Tuning a nanobody against a bacterial dehydratase

The target is a putative pterin-4-alpha-carbinolamine dehydratase from Actinomycetes.

Target sequence: MLSDDEVARALQDLTGWTGDARSISRTWTVKGFNGAVQLANVVAWAANRANHHPDIRIHDYKCVTVTSLTHDEGGTTEHDLALARRLNGILDA

Starting nanobody, numbered sequentially along the chain: QLQLVESGGGLVQAGGSMRLSCAASRNTDGDFVGWHRQAPGKQRELVAKIIGELIIYADSVKGRFTISRDNTKNTVYLQMNSLKVEDTAVYYCAADDIIEDLEYWGQGTQVTVSS

All structures and binding outcomes here are computed predictions, not measurements.

Round 1 tries L54K+Y57F in CDR2 of the starting nanobody, our first template. L54 grazes the target's L39 and L91, and Y57 grazes its A93. The pair makes for a far worse predicted binder. No reliable pose emerges, perhaps because lysine brings a charge next to two greasy leucines.

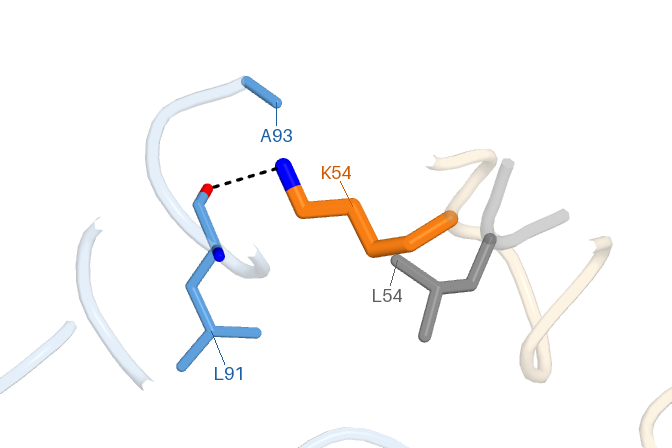
L54K near target L91 and A93, with the old binder overlaid on the new pose, the old side chain gray, the new one orange and target residues blue. Dashes in these pictures mark polar contacts in a single prediction; only those that persist from model to model count as bonds in the text.

Round 2 is D29S+D96L+I98V. In CDR1, D29 brushes target Q38; in CDR3, D96 rests on target W45, and I98 on N41, V42 and W45. I'd call this a heavy loser for predicted binding. The nanobody can't be placed with confidence, so no contacts show which swap is responsible.

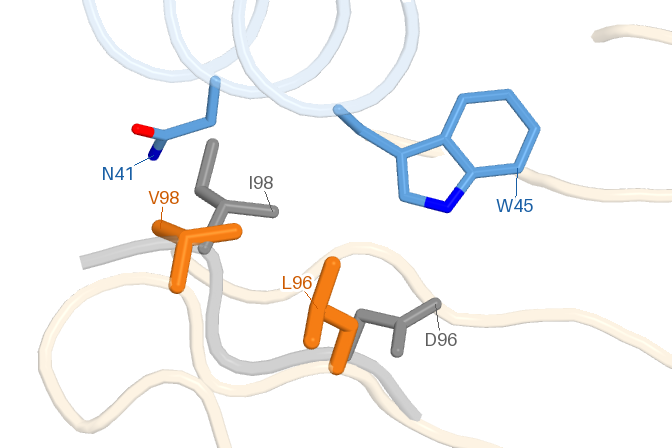
I98V and D96L near target N41 and W45, overlaid in the new pose.

Round 3 tests I98V+I99P. I98 lies against target N41, V42 and W45, while I99 has no lasting contact. These swaps give an improved predicted affinity and enter the template.

The pose shifts: V98 meets target W45 and I90, and P99 settles on W45. The binder's F32, L46 and I51 gain target L91, A93 and W45 respectively, while its F32 and D96 stop packing against W45 and D101 loses its hydrogen bond there. Proline plausibly stiffens the loop and suits tryptophan's flat ring, though valine may share the credit.

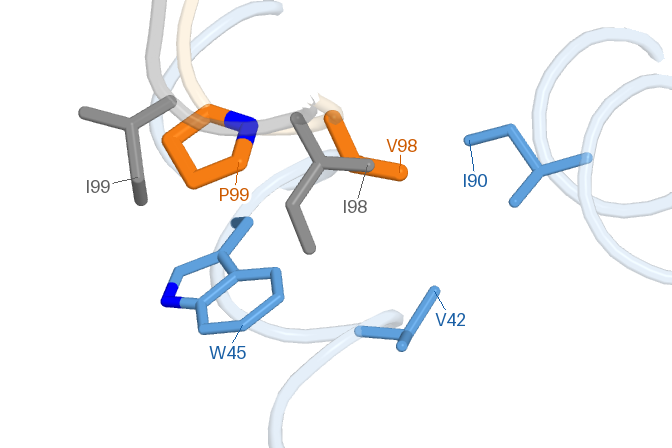
I98V and I99P with target V42, W45 and I90, overlaid in the new pose.

Round 4 brings G52N+I55P+P99I. In CDR2, G52 skims target Q38 and I55 has no regular partner; P99 sits on target W45. Predicted binding is badly impaired, with no trustworthy pose. Removing a glycine and relocating a proline could reshape both loops.

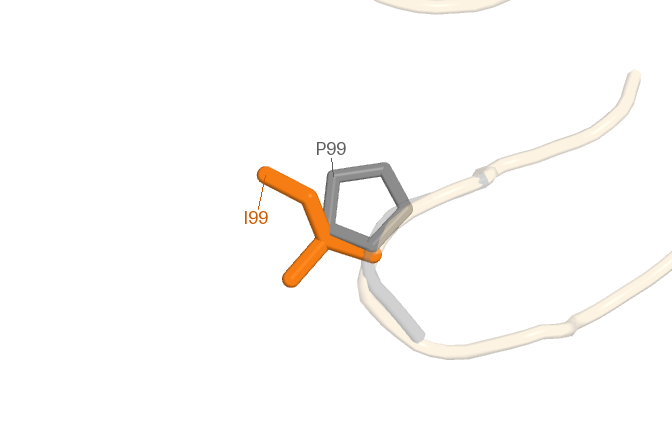
P99I, overlaid in the new pose, with no target residue close enough to draw.

Round 5 is L54I+I56H. L54 now nestles against target V30, Q38 and L39, and I56 against L91 and A93. The swaps make for a much worse binder in the prediction. The pose is uncertain; polar histidine may suit its nonpolar patch poorly, and isoleucine's branching may not fit where leucine does.

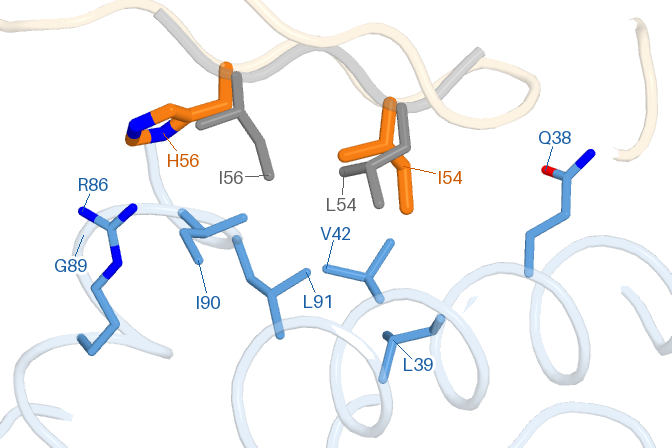
L54I and I56H near target Q38, L39, I90 and L91, overlaid in the new pose.

Round 6 tries I51F+E53D+E100K. I51 contacts target Q38, V42 and W45, E53 hydrogen-bonds to target N34, and E100 grazes target R49. I'd call the trio a loser for predicted binding, by a wide margin. F51 and D53 keep the old partners, backbone hydrogen bonds link D53 and L54 to target Q38, and K100 makes no steady contact. These contacts don't explain the drop.

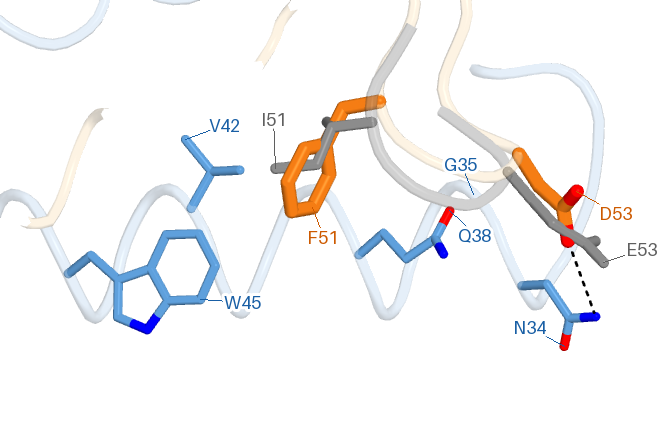
I51F and E53D with target N34, Q38, V42 and W45.

Round 7 changes CDR1 with D29S+G30N. D29 has no regular contact, and G30 only brushes target W45. The pair gives a better computed affinity and is carried forward. S29 stays free, while N30 leans on W45. A side chain where glycine had none may help cover the ring, though shedding the charge at 29 could also matter.

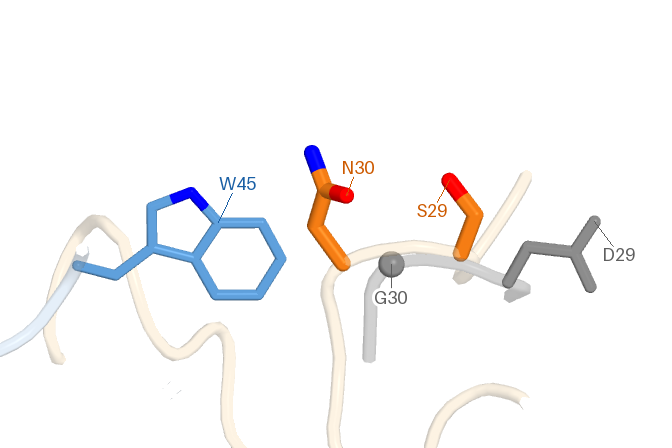
G30N and D29S with target W45.

Round 8 is G52E+P99V, at the glycine skimming target Q38 and the proline on target W45. Modelled binding is severely impaired, and no dependable pose appears. As in round 4, both positions change together, so the cause could be crowding at 52, losing the proline ring, or both.

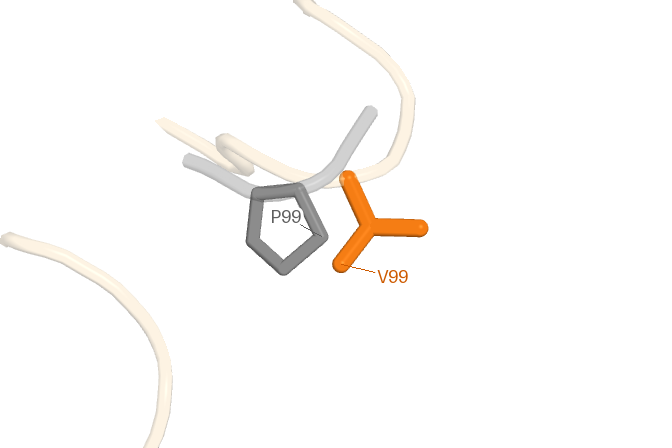
P99V, overlaid in the new pose, with no target residue in drawing range.

Round 9 tests L54M+I56Y. L54 touches target V30, Q38 and L39, and I56 touches L91 and A93. This makes for a far weaker predicted binder, with no convincing placement. Both newcomers are largely hydrophobic, which suggests that shape matters here as well as greasiness.

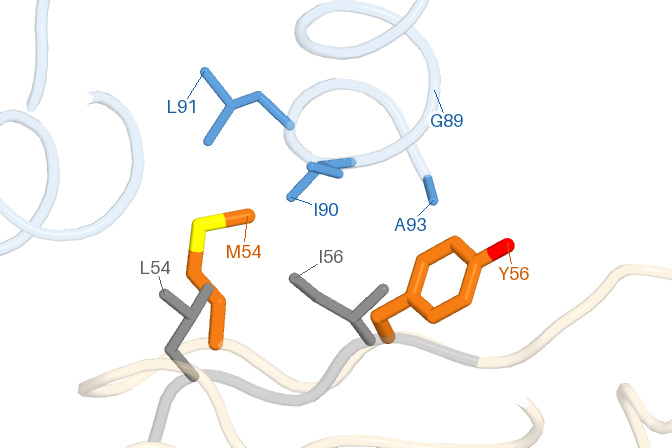
L54M and I56Y near target I90, L91 and A93, overlaid in the new pose.

Round 10 brings N30D+D96S. The binder's N30 rests on target W45, and D96 just reaches target R86. I'd call this a loser for expected binding. D30 only grazes W45, S96 has no steady partner, and F32 loses target L91, although V98 picks up target I90. A charged aspartate may be a poorer neighbour for the ring than neutral asparagine.

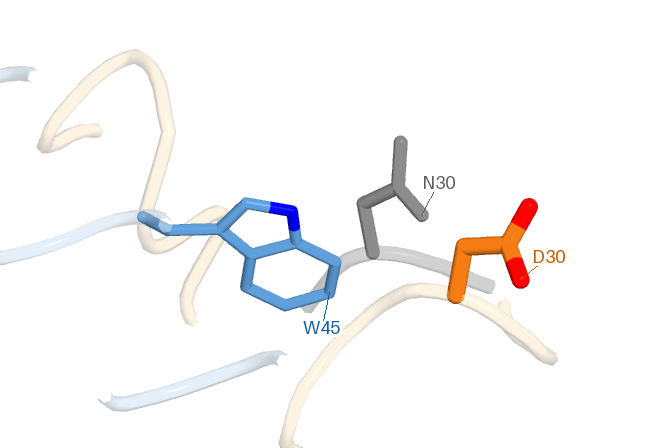
N30D beside target W45.

Round 11 is D31M+V98I. D31 makes no consistent contact, and V98 in this template sits on target W45. Predicted affinity improves, and the template takes both swaps. The restored I98 spans target W45 and I90, so its extra carbon may fill that space better. M31 finds no steady partner, so any contribution it makes is probably indirect.

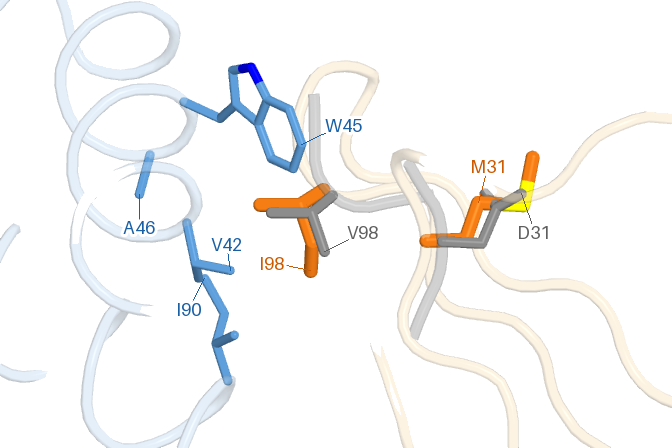
V98I and D31M with target V42, W45, A46 and I90.

Round 12 tries L54E+E100W. L54 lies against target V30, Q38 and L39, while E100 brushes target R49. Binding is predicted to suffer greatly, and no reliable pose is found. Pushing a carboxylate into a mostly nonpolar patch is a likely cost, though the bulky tryptophan could contribute.

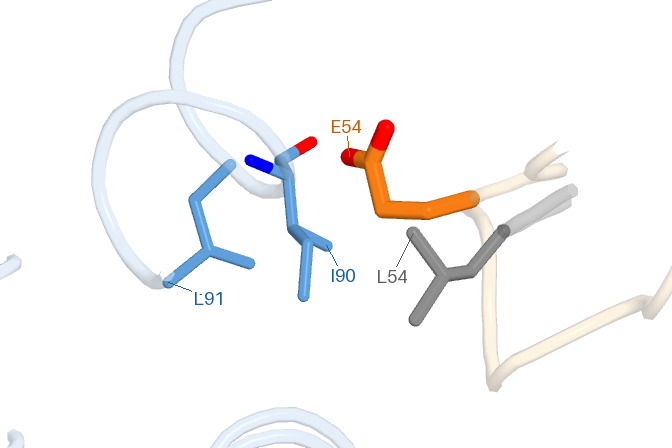
L54E near target I90 and L91, overlaid in the new pose.

Round 13 combines E53A+I98V+E100R. E53 hydrogen-bonds to target N34, I98 spans target W45 and I90, and E100 grazes target R49. The result is an essentially unchanged predicted binder, so the template stays. A53 touches N34 without the hydrogen bond, V98 keeps both partners, and R100 still grazes R49. The binder's N30, F32 and D101 lose their packing against target W45, L91 and R49. The bond to N34 looks dispensable, unless another swap compensates.

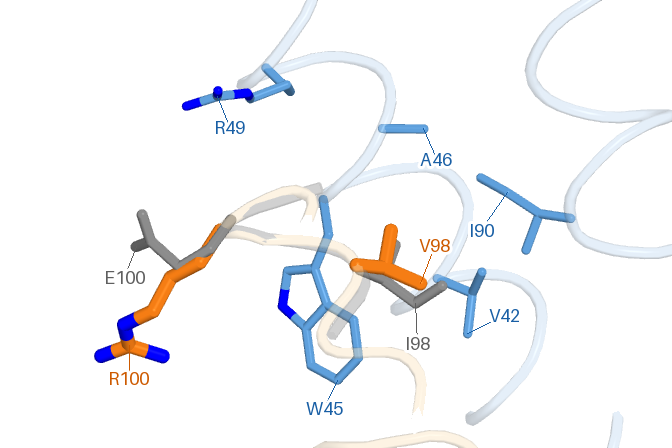
I98V and E100R with target W45, R49 and I90.

Round 14 is L54E+I56V. L54 covers target V30, Q38 and L39, and I56 covers L91 and A93. I'd call it a big loser for modelled binding, and the pose is unresolved. Glutamate at 54 has now fared badly with two different companions, which points toward the charge, although a shorter side chain at 56 may also hurt.

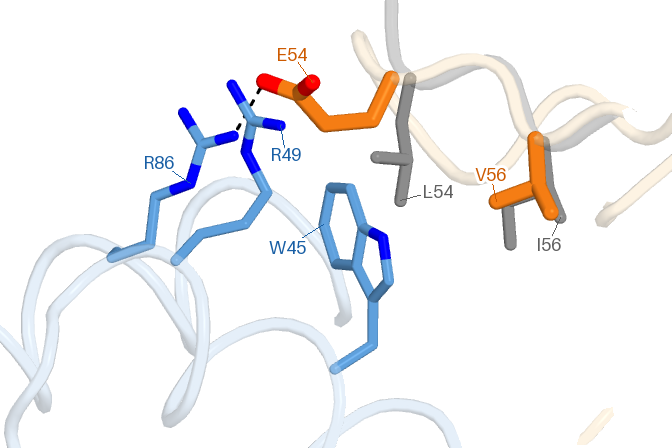
L54E and I56V near target W45, R49 and R86, overlaid in the new pose.

Round 15 tests Y57K+I98Y. Y57 lightly touches target A93, and I98 sits against target W45 and I90. The swaps give a sharply compromised predicted affinity. K57 lands near the target's K31, where the positive charges probably repel. Y98 lies on target V42 and W45, and backbone hydrogen bonds join it to target R86 and P99 to target R49. However, the binder's N30, F32 and I51 lose target W45, L91 and V42, so the larger ring may be unsettling nearby packing.

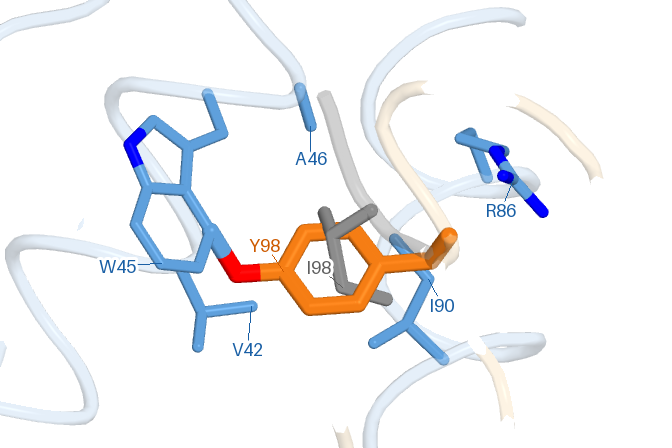
I98Y with target V42, W45, R86 and I90.

Round 16 brings K49G+I51M+P99K. The binder's K49 hydrogen-bonds to the backbone of target I90, I51 contacts target Q38, V42 and W45, and P99 rests on W45. Computed binding is greatly impaired. The nanobody docks differently: G49 loses contact, M51 moves to target V42, I90 and L91, and K99 bonds backbone to backbone with target K31. Changing three anchors at once probably undoes the old arrangement.

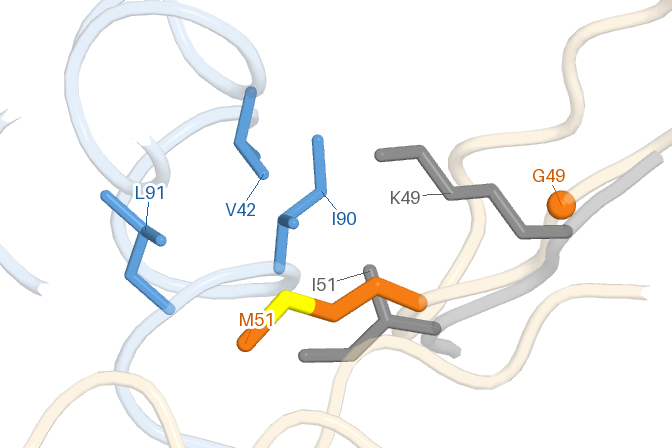
I51M and K49G with target V42, I90 and L91, overlaid in the new pose.

Round 17 is I51F+L54F+I98V. On the target, I51 meets Q38, V42 and W45, L54 meets V30, Q38 and L39, and I98 meets W45 and I90. This makes for a much poorer predicted binder. F51 and V98 keep their partners, F54 trades target Q38 for L91, and E53 leaves target N34 for a backbone hydrogen bond with Q38. The rings may be too bulky against this helix; I51F also features in round 6's drop, but is never tested alone.

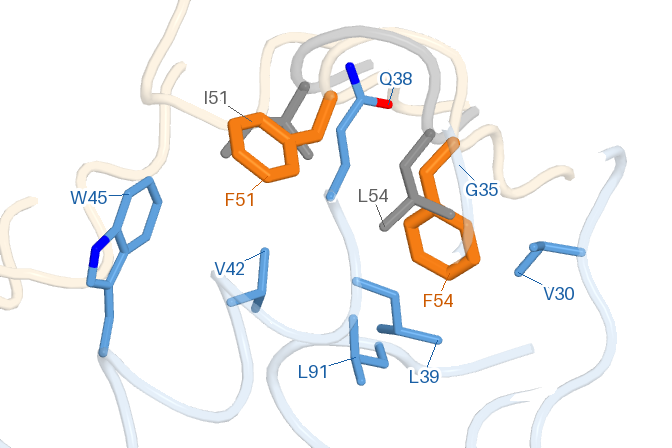
L54F and I51F with target V30, Q38, L39, V42, W45 and L91.

Round 18 tries E53A+D96E+E100R. E53 hydrogen-bonds to target N34, while D96 and E100 brush target R86 and R49 respectively. I'd call this a winner for predicted binding, and it becomes the template. A53 still touches N34, E96 has no steady contact, and R100 grazes R49. The binder's N30, F32 and I51 lose target W45, L91 and V42, so contacts don't explain the gain. Comparison with round 13 points to D96E, keeping I98, or both.

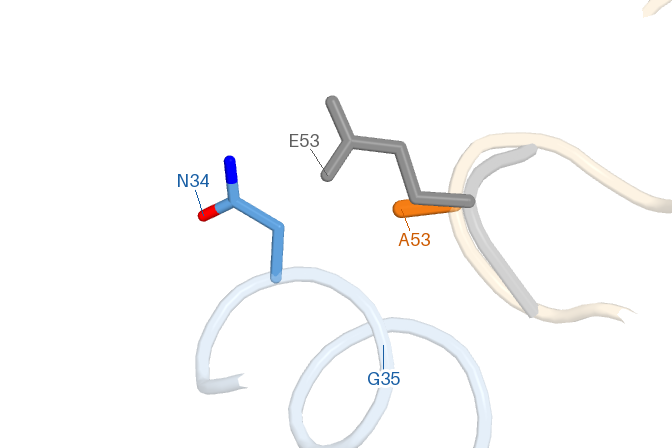
E53A beside target N34 and G35.

That design is the best overall and is predicted to bind far better than the start, with a confidently modelled interface. It carries D29S+G30N+D31M+E53A+D96E+I99P+E100R.

Final sequence: QLQLVESGGGLVQAGGSMRLSCAASRNTSNMFVGWHRQAPGKQRELVAKIIGALIIYADSVKGRFTISRDNTKNTVYLQMNSLKVEDTAVYYCAAEDIPRDLEYWGQGTQVTVSS

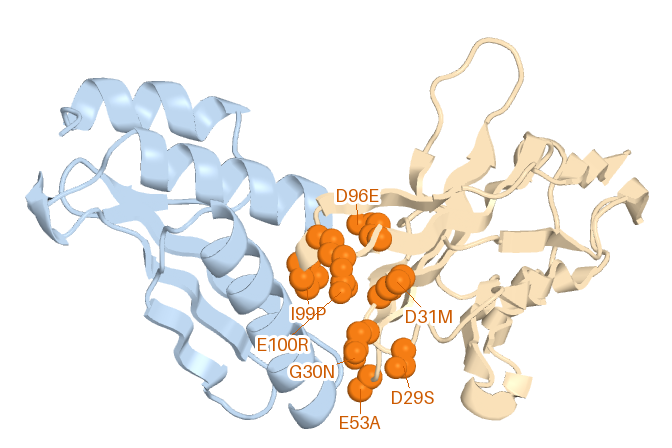
The final complex, with the target pale blue, the binder pale orange and side chains that differ from the start as orange spheres.

The predictions favor compact, nonpolar side chains against this target's helices. In CDR3, that means isoleucine at 98 across target W45 and I90, and proline at 99 on W45. In CDR2, it means I51 on target Q38 and W45, L54 on Q38 and L39, and I56 on L91 and A93. The binder's F32 adds a ring over target V42 and I90, and its framework L46 covers A93.

Polar contacts complete the modelled interface: the binder's K49 bonds to the backbone of target I90, and its D101 lies against target R49 while forming a salt bridge with R86. Alanine at 53 is enough beside target N34.

Because the swaps come in groups, the warnings are inferences. The predictions favor keeping glycine at 52 and proline at 99, and avoiding charge at 54, lysine at 57 near target K31, and aromatic rings at 51, 54, 56 or 98.